# Fitting a two-helix minibinder to MraZ

The surface to be covered on MraZ, a bacterial transcriptional regulator, is a patch of β-strands edged by loops. It offers aromatic rings, aliphatic side chains, an aspartate and several backbone groups available for hydrogen bonding. A 67-residue minibinder lays two helices across it.

Target sequence: MAGLLGFYQRSLDDKGRLVLPPELRNRLDPQVVMSRWYDNSLALFREAEYSRFAASLHRLGSSDPKIRTARREIFGGACLVGIDAQGRMSVPERLLEGVLMDREKDRDLVLLGDWNKVLIHSGLRYTDMARKDQVNLDEALSSVEMSAREGLPPEDNEEEIVTVSG

Starting binder: SAERDLLKGMMAQVNRIALKQVSGYLRQIQKTKGDKKLEAELRRQIKRVTDRAQAILKALMRAIDAA

Folding the sequences together gives this model.
Amino acid sequence: MAGLLGFYQRSLDDKGRLVLPPELRNRLDPQVVMSRWYDNSLALFREAEYSRFAASLHRLGSSDPKIRTARREIFGGACLVGIDAQGRMSVPERLLEGVLMDREKDRDLVLLGDWNKVLIHSGLRYTDMARKDQVNLDEALSSVEMSAREGLPPEDNEEEIVTVSG
Amino acid sequence: SAERDLLKGMMAQVNRIALKQVSGYLRQIQKTKGDKKLEAELRRQIKRVTDRAQAILKALMRAIDAA
């Protein structure tokens, strides 16, 4: 599977559409799943990659409020978005409200390739500040990542975590 | 695979630095309000940052592939 990589700046047009760089478009499907993500961002997934992530999130159960929040925001807010022949895609207004600081003035986005997904950030909003429930989403996503790591050799992650944290 | 993990960490750092720089220029553009010459200059600076970041990320990807 070819990785999604690169750092790009793009602007929304007046109709809320975004032109994907060819490098990213060529490695995505004609339809992608768009969902909320860490740090007031959006993630674009190939459908197969989203299905794998969603299965992992589903396995965590629903008794933890952080997991319920993640499931609500990710499953309930996710949508299929088509990419047209010119590489344009429309970003649903409800997802833009979670990303942009000011819907009328903030239209400059940064796109980041992140291996199995593309991240979309507002270029103006480089902070940890979030919508009222974003803190819970970040915690829930961290819980998913921790659960996935339980099957990994401890040496890789614990050595790297210790040196980074020190 | 420790070399690959180090290189992936460097890519994440390039992305964080580039995002911070681009965000800074975009905030300055917000303040220009109608000064098209200044906005054009700031957008040229954004392009320089994104072009440089892309070049570095491509080089890091090649190193990851070789490792």
């Amino acid at each position: 599977m070819a990785g999604l990589l690169g750092f790009y700046q793009r602007s929304l047009d007046d109709k809320g559409r975004l032109v994907l760089p060819p490098e990213l478009r060529n490695r995505l499907d004609p339809q992608v799943v768009m969902s909320r993500w860490y740090d007031n961002s959006l993630a674009l997934f190939r459908e197969a990659e989203y299905s794998r992530f969603a299965a992992s999130l589903h396995r965590l159960g629903s008794s933890d409020p952080k997991i319920r929040t993640a499931r609500r925001e990710i499953f309930g807010g996710a949508c299929l978005v088509g990419i047209d022949a010119q590489g344009r895609m429309s970003v649903p207004e409800r997802l833009l409200e979670g990303v942009l600081m000011d819907r009328e003035k903030d239209r400059d986005l940064v796109l980041l390739g992140d291996w199995n997904k593309v991240l979309i950030h507002s270029g103006l909003r480089y902070t940890d500040m979030a919508r009222k429930d974003q803190v819970n989403l970040d915690e829930a996503l961290s819980s998913v990542e921790m659960s996935a790591r339980e099957g990994l050799p401890p040496e890789d992650n614990e050595e790297e975590i210790v040196t980074v944290s020190g | 695979s420790a070399e690959r993990d180090l290189l992936k960490g460097m890519m994440a750092q390039v992305n964080r630095i580039a995002l911070k720089q681009v965000s800074g220029y975009l905030r300055q553009i917000q303040k220009t309000k109608g000064d098209k010459k200044l906005e054009a200059e700031l957008r040229r600076q954004i392009k320089r940052v994104t072009d440089r970041a892309q070049a570095i990320l491509k080089a890091l990807m090649r190193a990851i592939d070789a490792a």

Binder residues A18, L19, V22, T50 and A53 surround the target's F7. At one end of the interface, binder K8, M11, M61 and I64 gather around target W115; toward the other, binder R43 pairs with target D108.

All structures and outcomes here come from model predictions, not experiments. Each candidate mutates the best design so far and is compared with it.

## 1. T50Q and I64Y

On helix 2, T50 rests against target F7 and I64 against target W115. What happens when T50Q and I64Y enlarge both side chains?

Computed binding goes up sharply, and both mutations are carried forward. In a shifted pose, Q50 touches target F7 and Y8 and hydrogen-bonds to the backbone of Q9, while Y64 stays on W115. Broader packing at either site could explain the gain, but the credit cannot be divided.

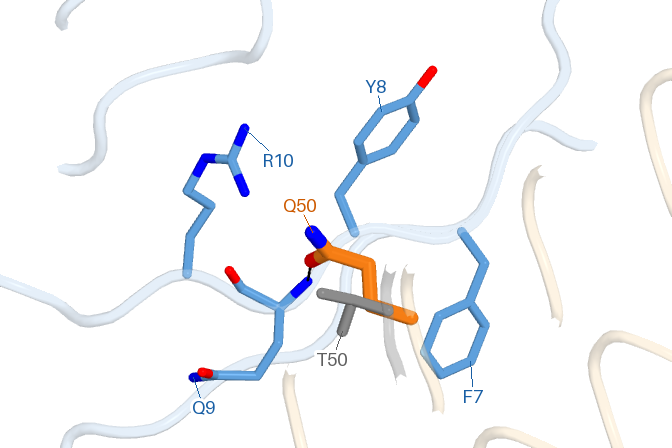
T50Q beside target F7, Y8, Q9 and R10, with the old side chain gray, the new one orange and target residues blue. Here and below, any dashes link polar atoms that lie close in one sampled model; the discussion ignores those that don't recur across predictions.

## 2. A18I

The methyl group of A18, on helix 1, touches target F7. How does the larger, branched side chain of A18I fare against that ring?

It is predicted to be strongly deleterious and is dropped. The binder can no longer be placed reliably, so there are no new contacts to inspect. The space beside F7 may simply be too tight for isoleucine.

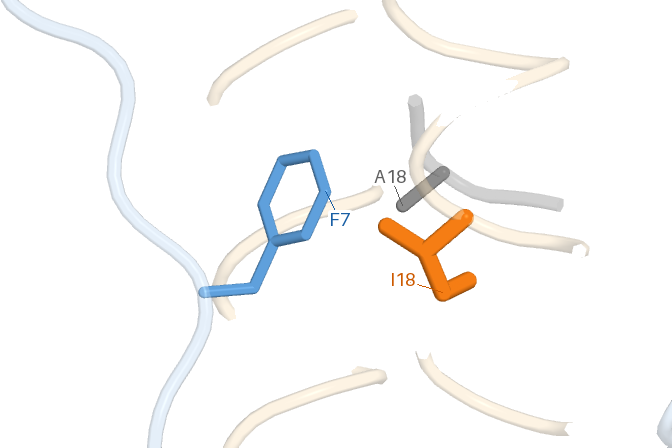
A18I next to target F7.

## 3. Q30H and Y64L

Q30 on helix 1 meets target L124, and Y64 lies against target W115. What follows if Q30H adds a ring at one end while Y64L removes one at the other?

Computed binding goes down, so Q30 and Y64 stay. The binder moves, with H30 touching target K105 and L124 and L64 still on W115, and binder K20 loses a salt bridge to target D128. Leucine may match the flat tryptophan less well than tyrosine does, although H30 could also be responsible.

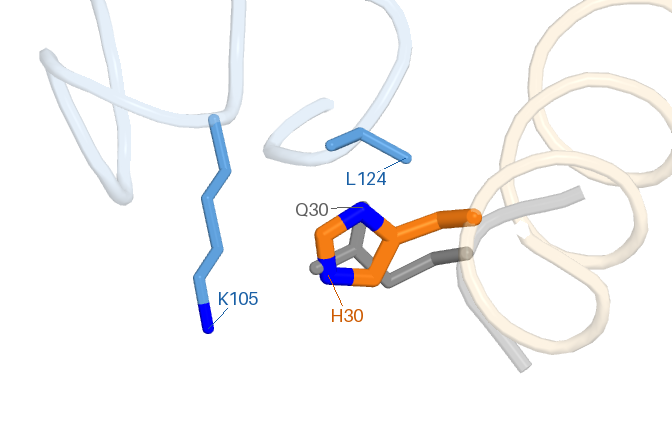
Q30H with target K105 and L124.

## 4. N15E and Q54Y

N15 on helix 1 contacts target L112. Q54 on helix 2 touches target G6 and Y8, hydrogen-bonding to Y8 and the F7 backbone. What do N15E and Q54Y do here?

The pair is predicted to be highly deleterious and is discarded, with no dependable pose. A charge beside hydrophobic L112 could be costly, and so could a bulky ring so near the target backbone.

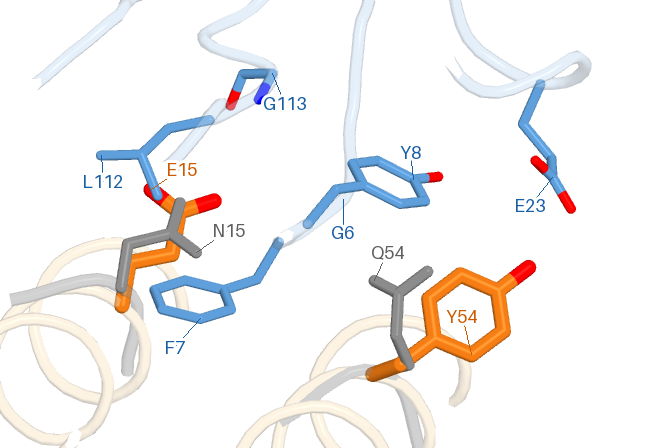
Q54Y and N15E laid onto the earlier design's pose, near target G6, F7, Y8 and L112.

## 5. R16H and A53E

R16 on helix 1 only grazes target Y126, whereas A53 on helix 2 sits against target F7. Which way do R16H and A53E move the prediction?

Computed binding goes down steeply, and neither is kept. The pose changes, H16 hydrogen-bonds to target Y126 and D128, and E53 remains on F7. Pressing a carboxylate against a nonpolar ring plausibly costs more than those bonds return, though neither mutation is tested alone.

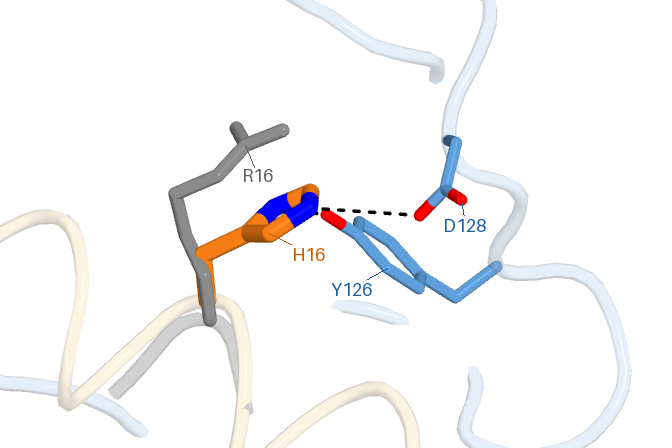
R16H beside target Y126 and D128.

## 6. N15H and A18M

Return to N15 on target L112 and A18 on target F7. What if N15H supplies a ring and A18M a long, flexible side chain?

A large drop in computed binding rules this candidate out, and its placement is uncertain. Together with A18I, it suggests that position 18 has little spare room, although H15 may contribute too.

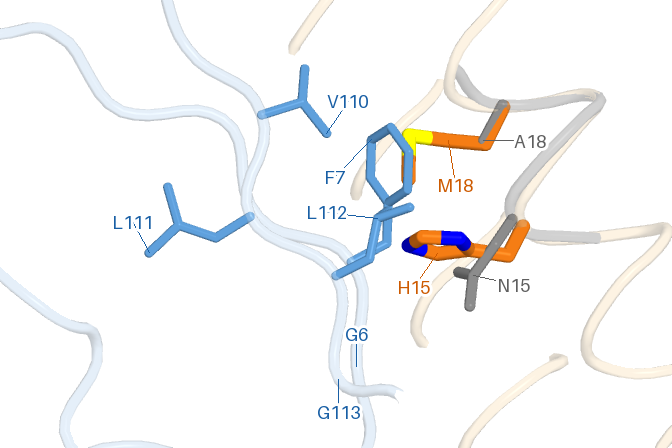
N15H and A18M laid onto the earlier design's pose, with target residues including F7, V110 and L112.

## 7. G9N and K20F

On helix 1, G9 has no lasting contact with the target, while K20 lies along target Y126 and forms a salt bridge with D128. What comes of G9N together with K20F, which removes that charge?

The combination is predicted to be neutral, and the best design so far stands. As the binder shifts, N9 finds no regular partner and F20 leans on Y126. The salt bridge seems dispensable, or else new packing makes up for it.

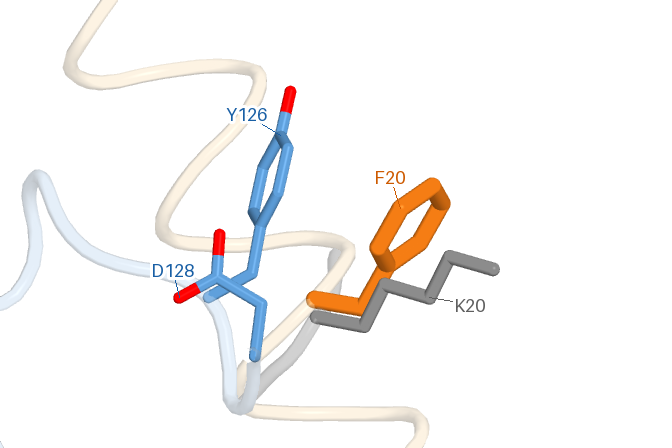
K20F near target Y126 and D128.

## 8. L19F and R43E

L19 on helix 1 nestles among target V110, H121 and Y126, and R43 on helix 2 pairs with target D108. How does the interface take L19F and R43E?

Computed binding goes far down, no trustworthy pose emerges, and both are set aside. Glutamate probably repels D108, and phenylalanine may crowd the leucine's site; either could be enough.

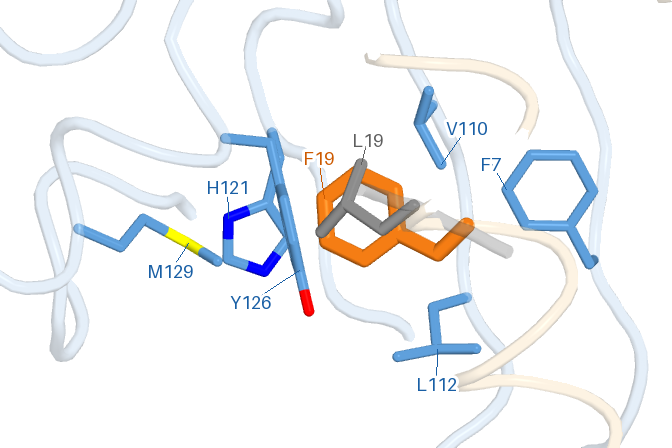
L19F among target F7, V110, L112, H121, Y126 and M129.

## 9. K20A

Binder K20 still touches target Y126 and pairs with D128. What if K20A cuts it back to a methyl group?

The mutation is predicted to be beneficial and joins the best design so far. A20 hardly reaches Y126, but the binder resettles and its R27 gains a hydrogen bond to the backbone of target L124. Phenylalanine also removes the charge, without a gain in candidate 7, so small size may be what lets the helix sit better.

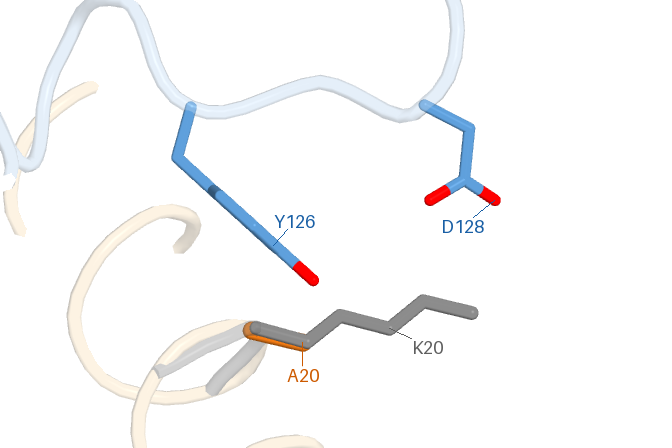
K20A with target Y126 and D128.

## 10. L26V and R27T

Farther along helix 1, L26 contacts target D108 and G123, while R27 touches target L124 and hydrogen-bonds to its backbone. What does shortening both, through L26V and R27T, bring?

The change is predicted to be severely deleterious and is not retained. With no reliable pose, the reason is conjecture: these residues may fall short of the target, and both branch at the β-carbon, which helices tend to disfavor.

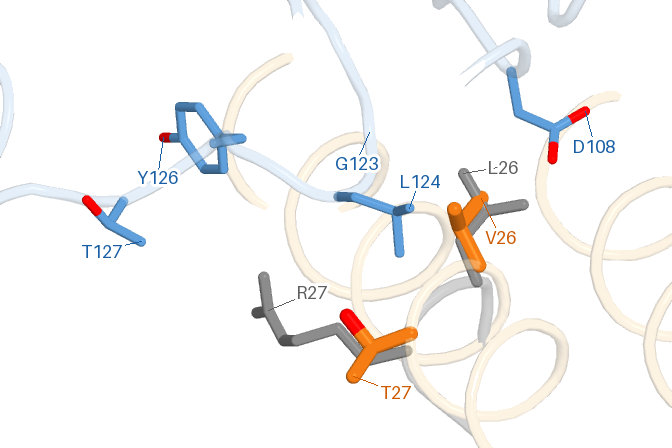
R27T and L26V laid onto the earlier design's pose, near target D108, G123, L124 and Y126.

## 11. R27K and Q54N

R27 bonds to the backbone of target L124, and Q54 to target Y8 and the F7 backbone. Do the conservative mutations R27K and Q54N make a difference?

Computed binding goes up, and both are carried forward. K27 still touches L124 but bonds to the backbone of target Y126. N54 gives up Y8, keeps the backbone bond and packs against F7, while binder L57 gains contact with target L5. Similar chemistry in smaller side chains may allow a closer fit, though either mutation could account for it.

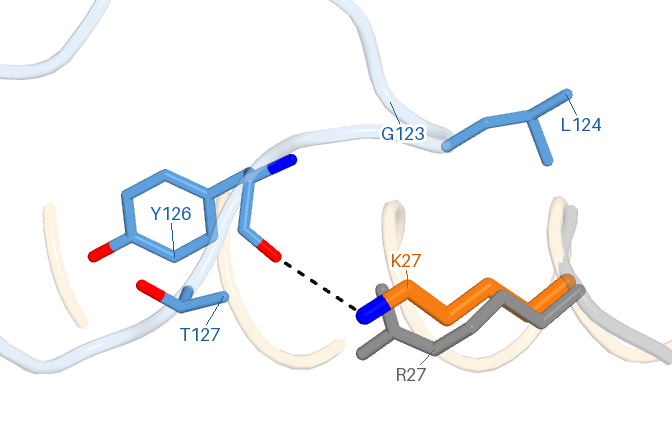
R27K beside target G123, L124, Y126 and T127.

## 12. L57T

L57 on helix 2 now covers target L5 and G6. What is the effect of the smaller, more polar L57T?

Computed binding is essentially unchanged, and leucine stays. The pose adjusts and T57 only brushes those two residues, which suggests that close packing here contributes little.

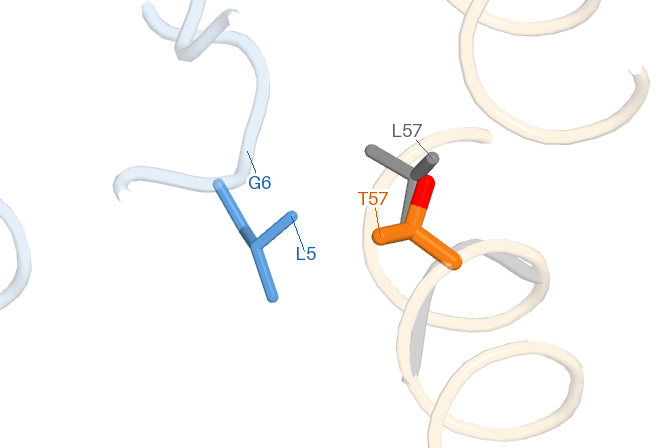
L57T by target L5 and G6, with the old binder laid onto the new pose.

## 13. R43L and Y64K

Helix 2 meets target D108 through R43 and target W115 through Y64. What happens when R43L removes a positive charge and Y64K adds one?

Computed binding goes down a long way, and the candidate is rejected. The binder shifts, and neither new residue keeps a steady hold on the target. Losing the salt bridge and the aromatic contact together is the likely cause, with their shares unknown.

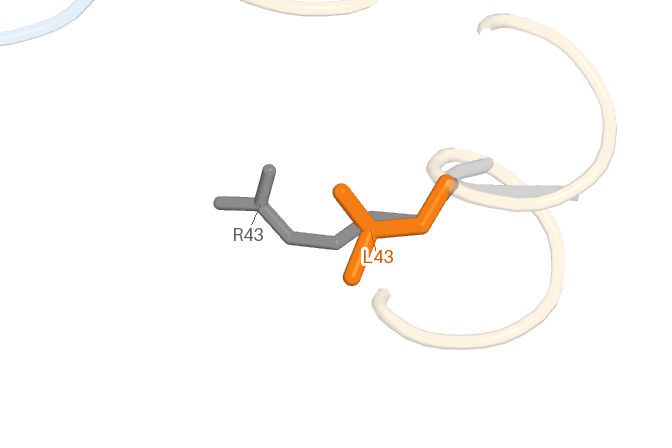
R43L, with the old binder laid onto the new pose and no target residue close enough to draw.

## 14. L26H and Y64V

L26 lies against target D108 and G123, and Y64 against target W115. Where do L26H and Y64V leave the design?

Together they are predicted to be deleterious, so neither is adopted. In an altered pose, H26 keeps leucine's neighbors and adds a hydrogen bond to target Q9, but V64 loses steady contact with W115. That loss may outweigh the new bond, though histidine could carry its own cost.

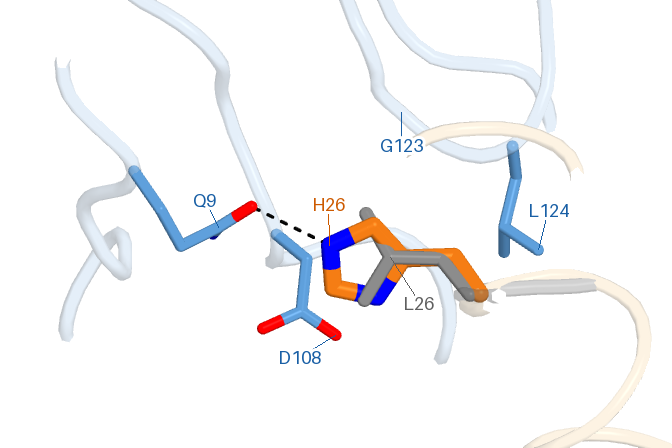
L26H among target Q9, D108, G123 and L124, with the old binder laid onto the new pose.

## 15. Q21L and Q50V

Q21 on helix 1 has no consistent partner, while Q50 touches target F7 and Y8 and bonds to the Q9 backbone. How do the hydrophobic mutations Q21L and Q50V compare?

They are predicted to be neutral, and both glutamines remain. L21 makes no lasting contact, V50 keeps only F7, and a shift brings binder V22 onto target V110. The bond to Q9 thus appears replaceable.

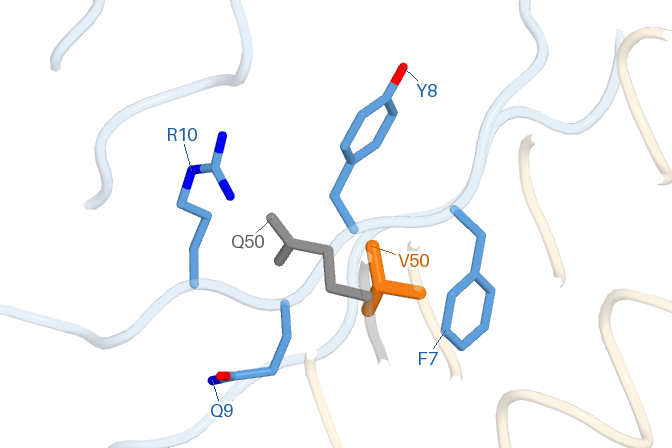
Q50V alongside target F7, Y8, Q9 and R10.

## 16. L7F and L19A

On helix 1, L7 makes no regular contact, whereas L19 touches target F7, V110, H121 and Y126. What results from enlarging one with L7F and trimming the other with L19A?

Computed binding holds about level, leaving the best design so far unchanged. The binder's new phenylalanine finds no steady partner, and A19 retains target F7 and Y126. The binder repositions, bringing its V22 against target Q9, which may offset the lost packing.

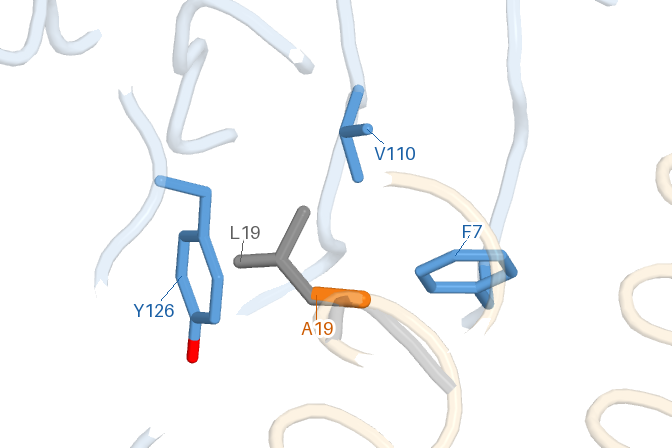
L19A with target F7, V110 and Y126, the old binder laid onto the new pose.

## 17. M11W and Q50D

M11 on helix 1 touches target W115, and Q50 runs along target F7, Y8 and Q9. What do a large ring from M11W and a negative charge from Q50D produce?

Computed binding goes down, and neither is kept. W11 reaches target L5 and W115, but binder M61 loses W115 and binder L57 loses L5. D50 touches F7 and hydrogen-bonds to Q9. Tryptophan may displace its neighbors, or the charge may sit poorly beside F7.

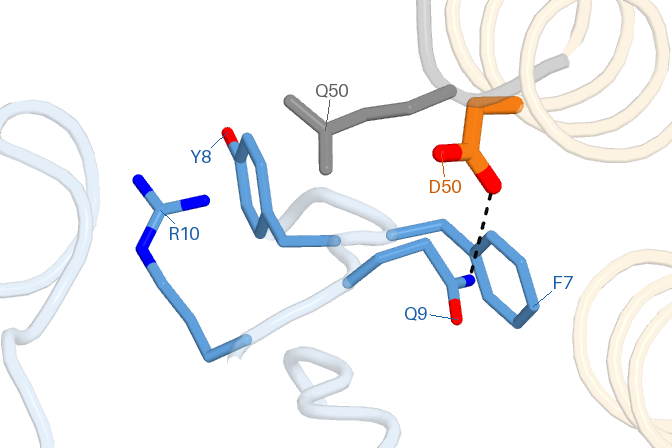
Q50D near target F7, Y8, Q9 and R10.

## What MraZ asks of a binder

The best design overall is candidate 11, carrying K20A, R27K, T50Q, Q54N and I64Y. Its computed binding is far above that of the start, and its interface is predicted with confidence.

Final binder: SAERDLLKGMMAQVNRIALAQVSGYLKQIQKTKGDKKLEAELRRQIKRVQDRANAILKALMRAYDAA

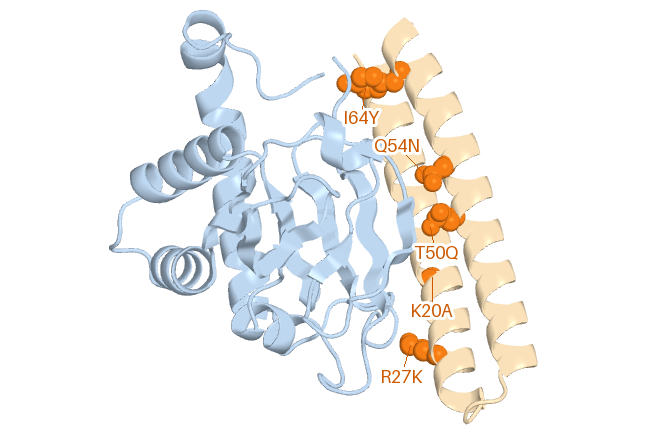
The whole final complex, with the target pale blue, the binder pale orange and side chains that differ from the start as orange spheres.

The predictions favor a snug, uncharged surround for target F7, with alanines at binder positions 18 and 53 alongside L19 and V22. At the two ends, they favor aromatic Y64 with M11 and M61 on target W115, and positive R43 opposite target D108. In between, binder L26 supplies packing, and S23, K27 and N54 hydrogen-bond to the target backbone. Position 20 does best small, while positions 19, 50 and 57 tolerate alanine, valine and threonine, respectively.

The predictions argue against bulk at position 18 and, less certainly because the mutations come in pairs, against acidic residues at 15, 43, 50 or 53, β-branching at 26 and 27, and losing the ring at 64.